Design review of an antibody Fv against an Aeromonas AlpA family protein

The target is an AlpA family phage regulatory protein from Aeromonas.

Target sequence: MPKNEARIDSHNLLPAEGYVRAKVLAPMLGIAVVTLWRWAAVGKLPPPVKLSERVTAWRAEDIRKWINAQGQAA

Starting Fv, numbered sequentially along each chain: VH: EVQLVQSGAEVKKPGSSVKVSCKASGYSSTLGNIHWVRQAPGQGLEWIGEIMAVFDRTKYNQKFKDRATLTVDKSTSTAYMELSSLRSEDTAVYYCARGFLLLGYLGMAVWGQGTLVTVSS VL: DIQMTQSPSSVSASVGDRVTITCKASQSVYDELAWYQQKPGKSPKLLIYKLGNRASGVPSRFSDSGSGTDFTLTISSLQPEDFATYFCQQSGYIEYTFGGGTKVEIK

Backbone model:
């Protein structure tokens, strides 16, 4: 069985289109939700989109491009 | 497997500019997130900035903000760092490094071979 | 913005010795600290990241510890190939910053 080695989209929990919220994105990246928001605040992530006054999320496409732009797994 | 190959050593006079290139091999779509770090002779490492070409985003160390310019040419998978108004204290080895996502860590795990820039009168 | 104070600046040790290098951040960088090894004429090589995570191929004699502002790299039994300069680096905040380095030399 091949290990799932960062083939971005075949086993990815991200929707094909649309948005991903912090509670889904943080565990996908292996970090706590509070860490995810800190990364956003300091600019380590693609900028999120404010969908309403109370809802901020990331475009799934932006997260995929960002992951693809990094190396994965040392 | 990604490799970053940098341009050759340069000798520059004070007040001039230098443009160092960093070519990613094996990729045809995006260069990725590229960091630039320098090391003066016998000294430590100093982060200059990063460029995320996909998002038109650059971040600079405040020390270099007015003199450094990071760009990419996506068609050739090449990143560039230009440093202007060179001084003798800019003599250093300049490295590019590709951003790396390692289970909960964003960092620099793949580095170019380095480019020596010597600034002398 | 965040200063990383690394000590000692150099250490002279024998093969088999335990070597300890410290890094202190001017403010908390959480657990977002990495250690690099650099041999003369070579690019830095990532050793350990995010406390306790060794990069691929890094021997188990390399370990780190700490939290927030105070961090330590330990080489439990120094080997001849461990002669190098070691740097810490915080990535808790952009502008990333490095410690000043510790040169490890064999007696």
């Amino acid at each position: 069985m091949p290990k799932n080695e960062a083939r971005i989209d075949s086993h990815n929990l991200l929707p094909a289109e649309g948005y991903v919220r912090a509670k889904v994105l943080a565990p996908m990246l292996g970090i706590a939700v509070v860490t995810l928001w800190r990364w956003a605040a300091v600019g380590k992530l693609p900028p999120p989109v404010k969908l309403s006054e109370r809802v901020t999320a990331w475009r799934a496409e932006d997260i995929r491009k960002w992951i693809n732009a990094q190396g994965q797994a040392a | 497997e990604v490799q970053l190959v940098q341009s050759g050593a340069e000798v520059k006079k004070p007040g001039s500019s230098v443009k160092v290139s960093c070519k990613a091999s094996g990729y045809s779509s995006t260069l990725g997130n590229i960091h630039w770090v320098r090391q003066a002779p016998g000294q430590g490492l100093e982060w200059i900035g990063e460029i995320m070409a996909v998002f038109d985003r650059t971040k600079y160390n405040q020390k270099f903000k007015d003199r450094a310019t990071l760009t990419v040419d996506k068609s050739t998978s090449t990143a560039y760092m230009e440093l202007s108004s060179l001084r003798s204290e800019d003599t250093a080895v300049y490295y590019c490094a590709r951003g790396f996502l390692l289970l909960g860590y964003l960092g620099m795990a793949v580095w170019g071979q380095g480019t020596l820039v010597t600034v002398s009168s | 913005d965040i200063q990383m104070t690394q000590s000692p600046s150099s250490v002279s040790a024998s093969v088999g010795d335990r070597v300890t290098i410290t890094c202190k951040a001017s403010q908390s960088v959480y657990d977002e600290l990495a250690w690099y090894q650099q041999k003369p004429g070579k690019s830095p090589k990532l050793l350990i990241y995010k406390l306790g995570n060794r990069a691929s191929g890094v021997p188990s004699r390399f370990s780190d510890s700490g939290s927030g502002t105070d961090f330590t790299l330990t080489i439990s039994s120094l080997q001849p190939e461990d002669f190098a300069t070691y740097f810490c680096q915080q990535s808790g905040y952009i502008e990333y910053t490095f410690g000043g380095g510790t040169k490890v030399e064999i007696k």

Every structure and every effect on binding described here is a computational prediction, not a measurement.

The first candidate is light-chain G92A. Under this variant, interaction with the target is predicted to be favoured. The CDR-L3 glycine makes a backbone hydrogen bond to target R38, whereas alanine only grazes target R38, V42 and K44. Heavy-chain K59 gains a hydrogen bond to the backbone of target V42, so the benefit may come from a less flexible loop that seats the Fv differently. The change is carried forward.

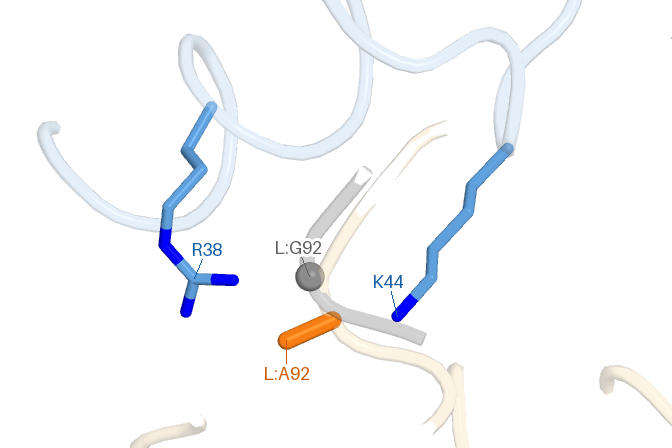
Light-chain G92A beside target R38 and K44, with the old side chain gray, the new one orange and target residues blue. The close-ups each come from a single predicted structure, whose polar contacts are dashed; a bond that most other predictions lack is treated as absent in the text.

If heavy-chain F55Y is tested, it is expected to come out far behind the best design so far. The CDR-H2 phenylalanine rests against target P46, D62 and W66, and with tyrosine the complex cannot be modelled reliably. The added hydroxyl may be awkward to accommodate on this largely nonpolar patch. Phenylalanine stays.

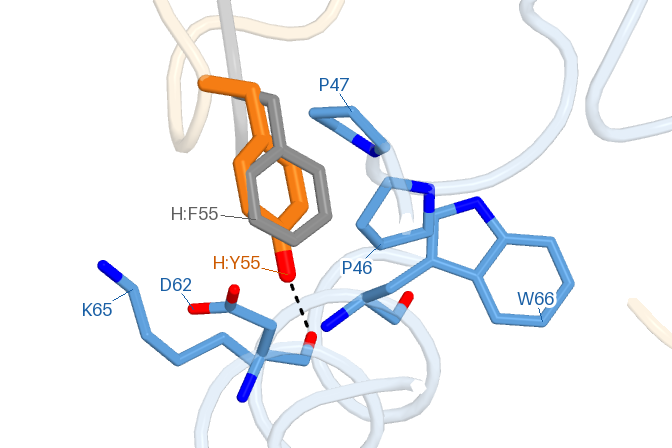
Heavy-chain F55Y with target P46, P47, D62, K65 and W66.

Were the binder to take on heavy-chain L103R, the predicted result would be an improvement in binding. Leucine at this CDR-H3 position lies against target A6, while arginine just brushes target L29. A charged side chain may suit a partly exposed site, but the contacts do not explain the gain. Arginine is kept.

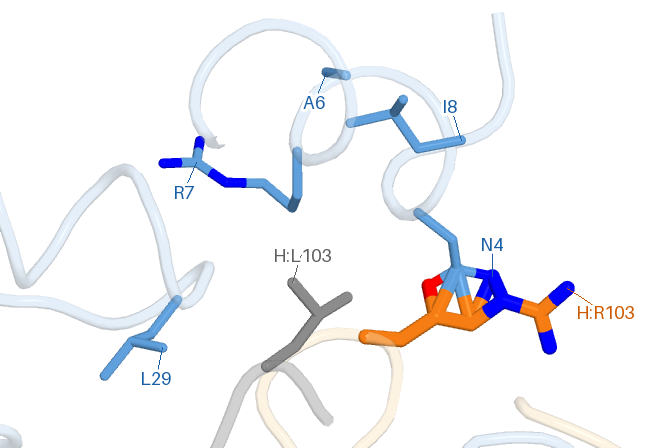
Heavy-chain L103R near target A6, R7, I8 and L29.

Binding-wise, the light-chain I94R variant is modelled as impaired. Both side chains contact target V42 from CDR-L3, and light-chain A92 and Y93 even pick up contacts with target R38. Isoleucine is plausibly the better partner for a nonpolar valine, and added positive charge may be unwelcome near target R38 and K44. The change is dropped.

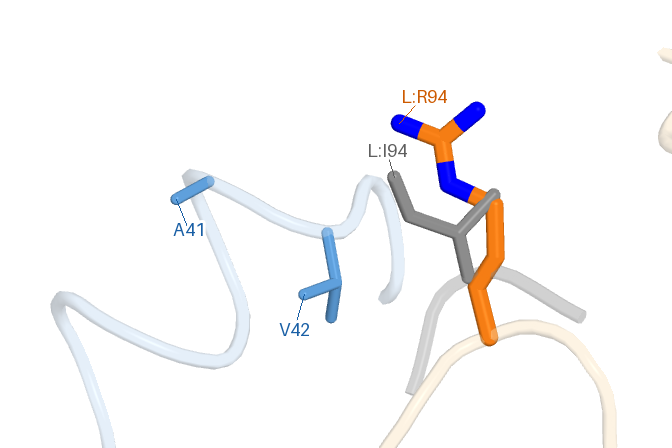
Light-chain I94R beside target A41 and V42.

For heavy-chain T30N, the computed result is parity with the best design so far. The CDR-H1 threonine has no consistent contact, and asparagine reaches target N68 and A69 only lightly. Heavy-chain L101 adds contacts with target I8 and I67, and heavy-chain L102 with target A6, without evident benefit. Threonine stays.

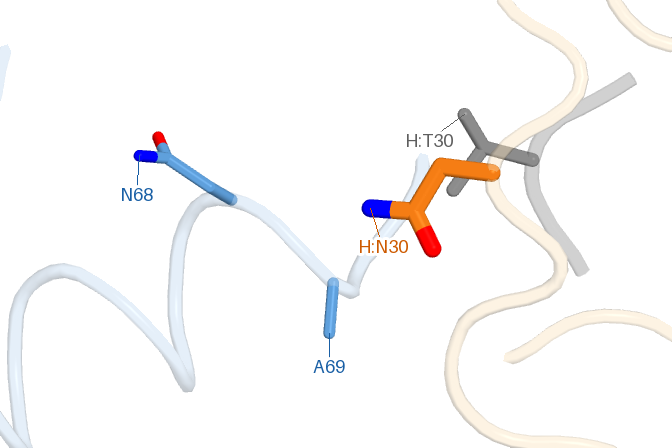
Heavy-chain T30N near target N68 and A69.

The next candidate combines heavy-chain R103H and L106Q with light-chain S91E. Under this variant, interaction is predicted to be strongly disfavoured. Beforehand, heavy-chain R103 skims target L29, heavy-chain L106 nestles against target W39, K44 and W66, and the backbone of light-chain S91 hydrogen-bonds to target K44. Afterwards no dependable pose emerges. Putting polar glutamine against two tryptophans is a plausible cause, but the three effects cannot be separated. None is kept.

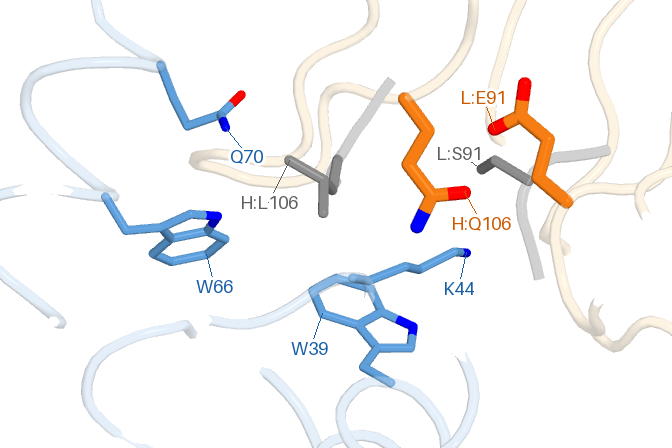
Heavy-chain L106Q and light-chain S91E with target W39, K44, W66 and Q70.

If heavy-chain L106G is tested alone, it is expected to fall far behind the best design so far. Glycine removes the CDR-H3 side chain that meets target W39, K44 and W66, and the Fv can no longer be placed with confidence. This suggests the site needs nonpolar bulk, although glycine could also loosen the loop. Leucine is retained.

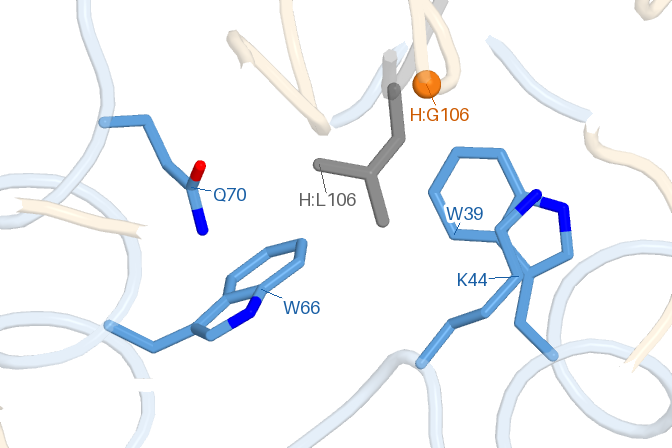
Heavy-chain L106G, laid onto the earlier design's pose, with target W39, K44, W66 and Q70.

Were the binder to take on heavy-chain M52E and F55Y with light-chain N53M, the result would be a predicted loss of binding. In CDR-H2, methionine lightly touches target G43, K44 and W66, and glutamate keeps only the touch on G43. The tyrosine still lies against target P46 and W66 and hydrogen-bonds to the backbone of D62. Light-chain position 53 makes no lasting contact in either form.

Nearby, heavy-chain R57 moves its hydrogen bond from the backbone of target L45 to that of G43, which heavy-chain K59 also engages. The setback is smaller than with F55Y alone, so the fit of tyrosine seems to depend on its surroundings. All three changes are dropped.

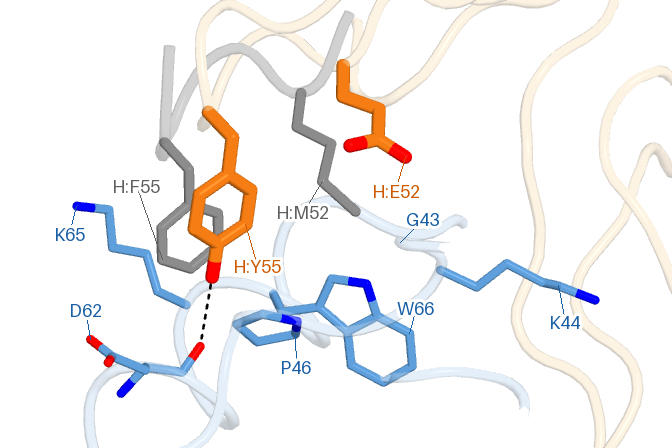
Heavy-chain F55Y and M52E with target G43, K44, P46, D62 and W66.

In predicted binding, the heavy-chain L101A variant is impaired. The CDR-H3 leucine covers target W66 and Q70 and shares a backbone hydrogen bond with G71. Alanine keeps only the Q70 contact, and heavy-chain G99 also loses its backbone bond to target G71. Heavy-chain M52 settles against target W66, apparently too little to replace the missing bulk. Leucine stays.

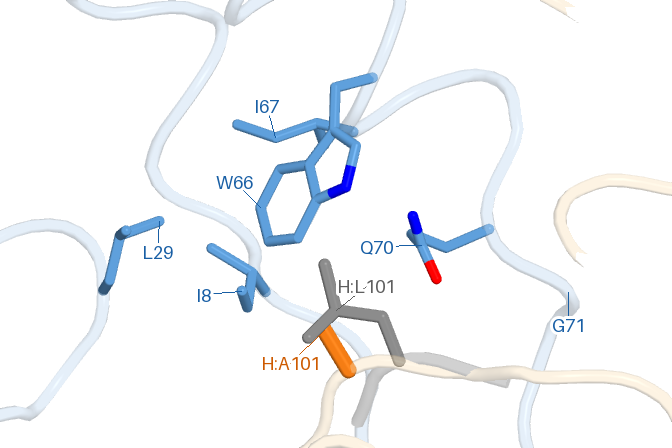
Heavy-chain L101A with target W66, I67, Q70 and G71.

When binding is computed for heavy-chain N33R, the result is a loss relative to the best design so far. A backbone-to-backbone hydrogen bond between this CDR-H1 residue and target A69 gives way to a hydrogen bond with Q70, while heavy-chain M52 again meets target W66. The longer arginine may keep the two backbones from approaching closely. Asparagine is retained.

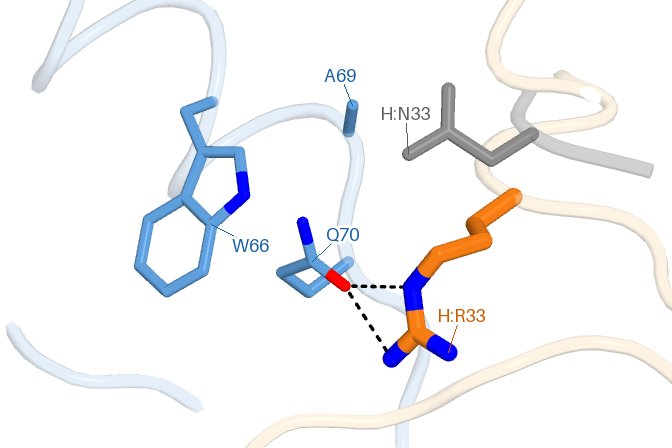
Heavy-chain N33R beside target W66, A69 and Q70.

Under the candidate carrying light-chain Y30D, A55L and S56Y, interaction is modelled as heavily disfavoured. The original CDR-L1 tyrosine leans on target R38. In CDR-L2, the alanine contacts target A74 and the serine forms a backbone hydrogen bond with it. The variant yields no trustworthy arrangement of the complex. Losing the aromatic ring or crowding the target's C-terminus could each contribute, and none of the changes is kept.

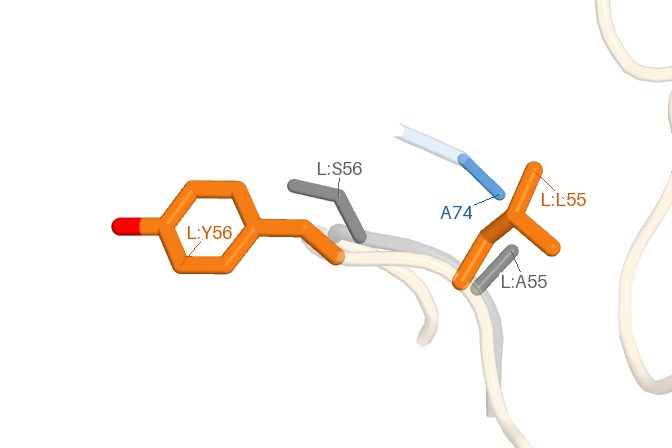
Light-chain S56Y and A55L, laid onto the earlier design's pose, near target A74.

If light-chain Y93F is tested, it is predicted to come out level with the best design so far. Either ring at this CDR-L3 position only grazes target V42, so the hydroxyl appears dispensable. Heavy-chain L101 and L102 gain the same contacts seen with heavy-chain T30N, again to no clear effect. Tyrosine stays.

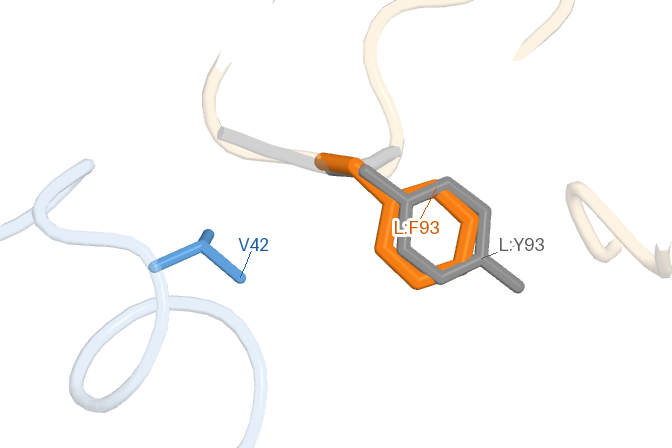
Light-chain Y93F beside target V42.

Were the binder to take on light-chain E32V, a large loss of binding would be expected. The CDR-L1 glutamate forms salt bridges with target R38 and K44, and both hydrogen-bonds to and rests against W39. With valine, no convincing pose is found. The likely reason is that a short nonpolar side chain can neither balance those charges nor accept the hydrogen bond. Glutamate is retained.

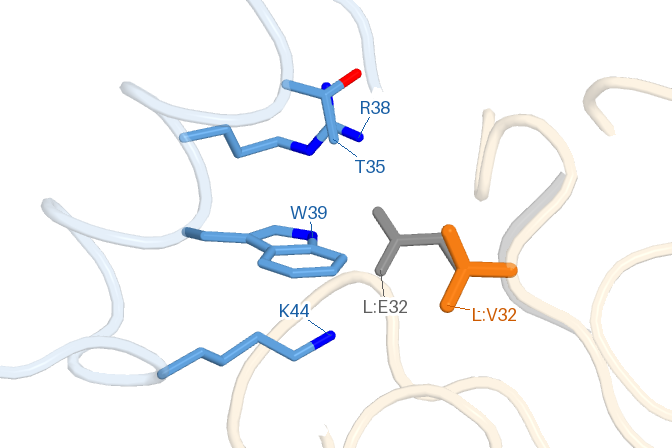
Light-chain E32V, laid onto the earlier design's pose, with target T35, R38, W39 and K44.

Binding-wise, the heavy-chain R103K variant is predicted to be essentially unchanged. Where arginine merely brushes target L29, lysine lies against A6, I8 and L29 and makes a backbone hydrogen bond with A6. The extra contacts bring no advantage, which hints that the shared charge or polarity matters more here than packing. Arginine stays.

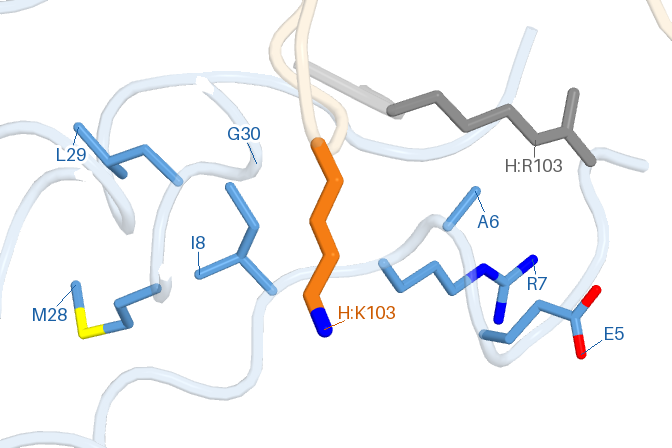
Heavy-chain R103K with target A6, R7, I8 and L29.

The next candidate joins heavy-chain T30N and G99T with light-chain L51I, and the computed result is a gain in binding over the best design so far. The asparagine again brings light contact with target N68 and A69. In CDR-H3, glycine's backbone hydrogen bond to target G71 is replaced by a slight touch of threonine on Q70. Light-chain position 51, in CDR-L2, has no stable contact before or after.

Elsewhere, heavy-chain V54 meets target A69, heavy-chain R98 hydrogen-bonds to that residue's backbone, and heavy-chain L106 reaches target Q70. Heavy-chain L101 loses its backbone bond to target G71, and light-chain E32 its salt bridge to target R38. The interface appears to resettle around target A69 and Q70. T30N was neutral alone, which points to the other changes or the combination, but none can be singled out. All three are carried forward.

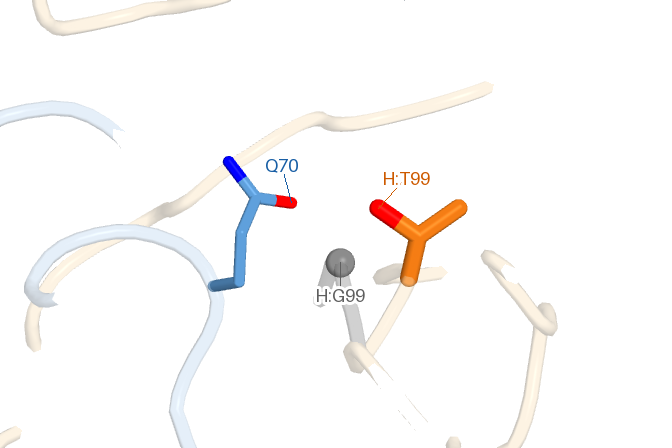
Heavy-chain G99T beside target Q70.

Under light-chain Y30R, interaction with the target is predicted to be strongly disfavoured. Arginine lies against target R38 as tyrosine does, but brings two positive charges close together. Light-chain E32 loses its hydrogen bond to target W39, and the new contacts of heavy-chain V54 and L106 disappear, although heavy-chain L101 regains its bond to target G71. Charge repulsion probably unsettles the wider interface. Tyrosine stays.

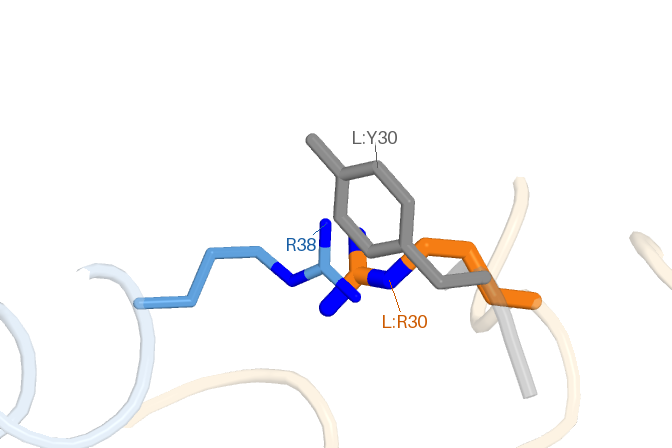
Light-chain Y30R beside target R38.

The best design overall carries heavy-chain T30N, G99T and L103R with light-chain L51I and G92A. It is predicted to bind far better than the starting design, and its modelled interface is moderately confident.

Final sequence: VH: EVQLVQSGAEVKKPGSSVKVSCKASGYSSNLGNIHWVRQAPGQGLEWIGEIMAVFDRTKYNQKFKDRATLTVDKSTSTAYMELSSLRSEDTAVYYCARTFLLRGYLGMAVWGQGTLVTVSS VL: DIQMTQSPSSVSASVGDRVTITCKASQSVYDELAWYQQKPGKSPKLLIYKIGNRASGVPSRFSDSGSGTDFTLTISSLQPEDFATYFCQQSAYIEYTFGGGTKVEIK

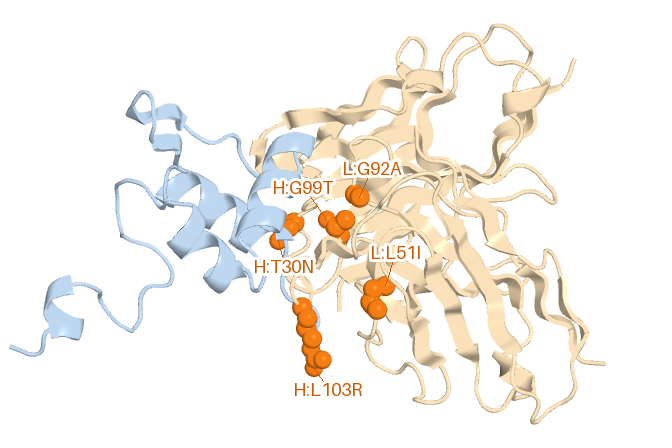
The whole final complex, with the target pale blue, the binder pale orange and side chains that differ from the start shown as orange spheres.

The predictions favour a binder that covers target W39, P46 and W66 with nonpolar side chains, namely leucines at heavy-chain 101 and 106 and phenylalanine at heavy-chain 55, with heavy-chain M52 alongside. For the basic patch at target R38 and K44, they favour glutamate at light-chain 32 and tyrosine at light-chain 30, plus alanine at light-chain 92 and isoleucine at light-chain 94 beside target V42. Heavy-chain K59 and R98 add hydrogen bonds to the target's backbone, and heavy-chain 103 does about equally well with arginine or lysine.

The predictions argue against shrinking either of those leucines, adding a hydroxyl at heavy-chain 55, placing arginine at heavy-chain 33, removing the acid at light-chain 32, or bringing positive charge to light-chain 30 or 94.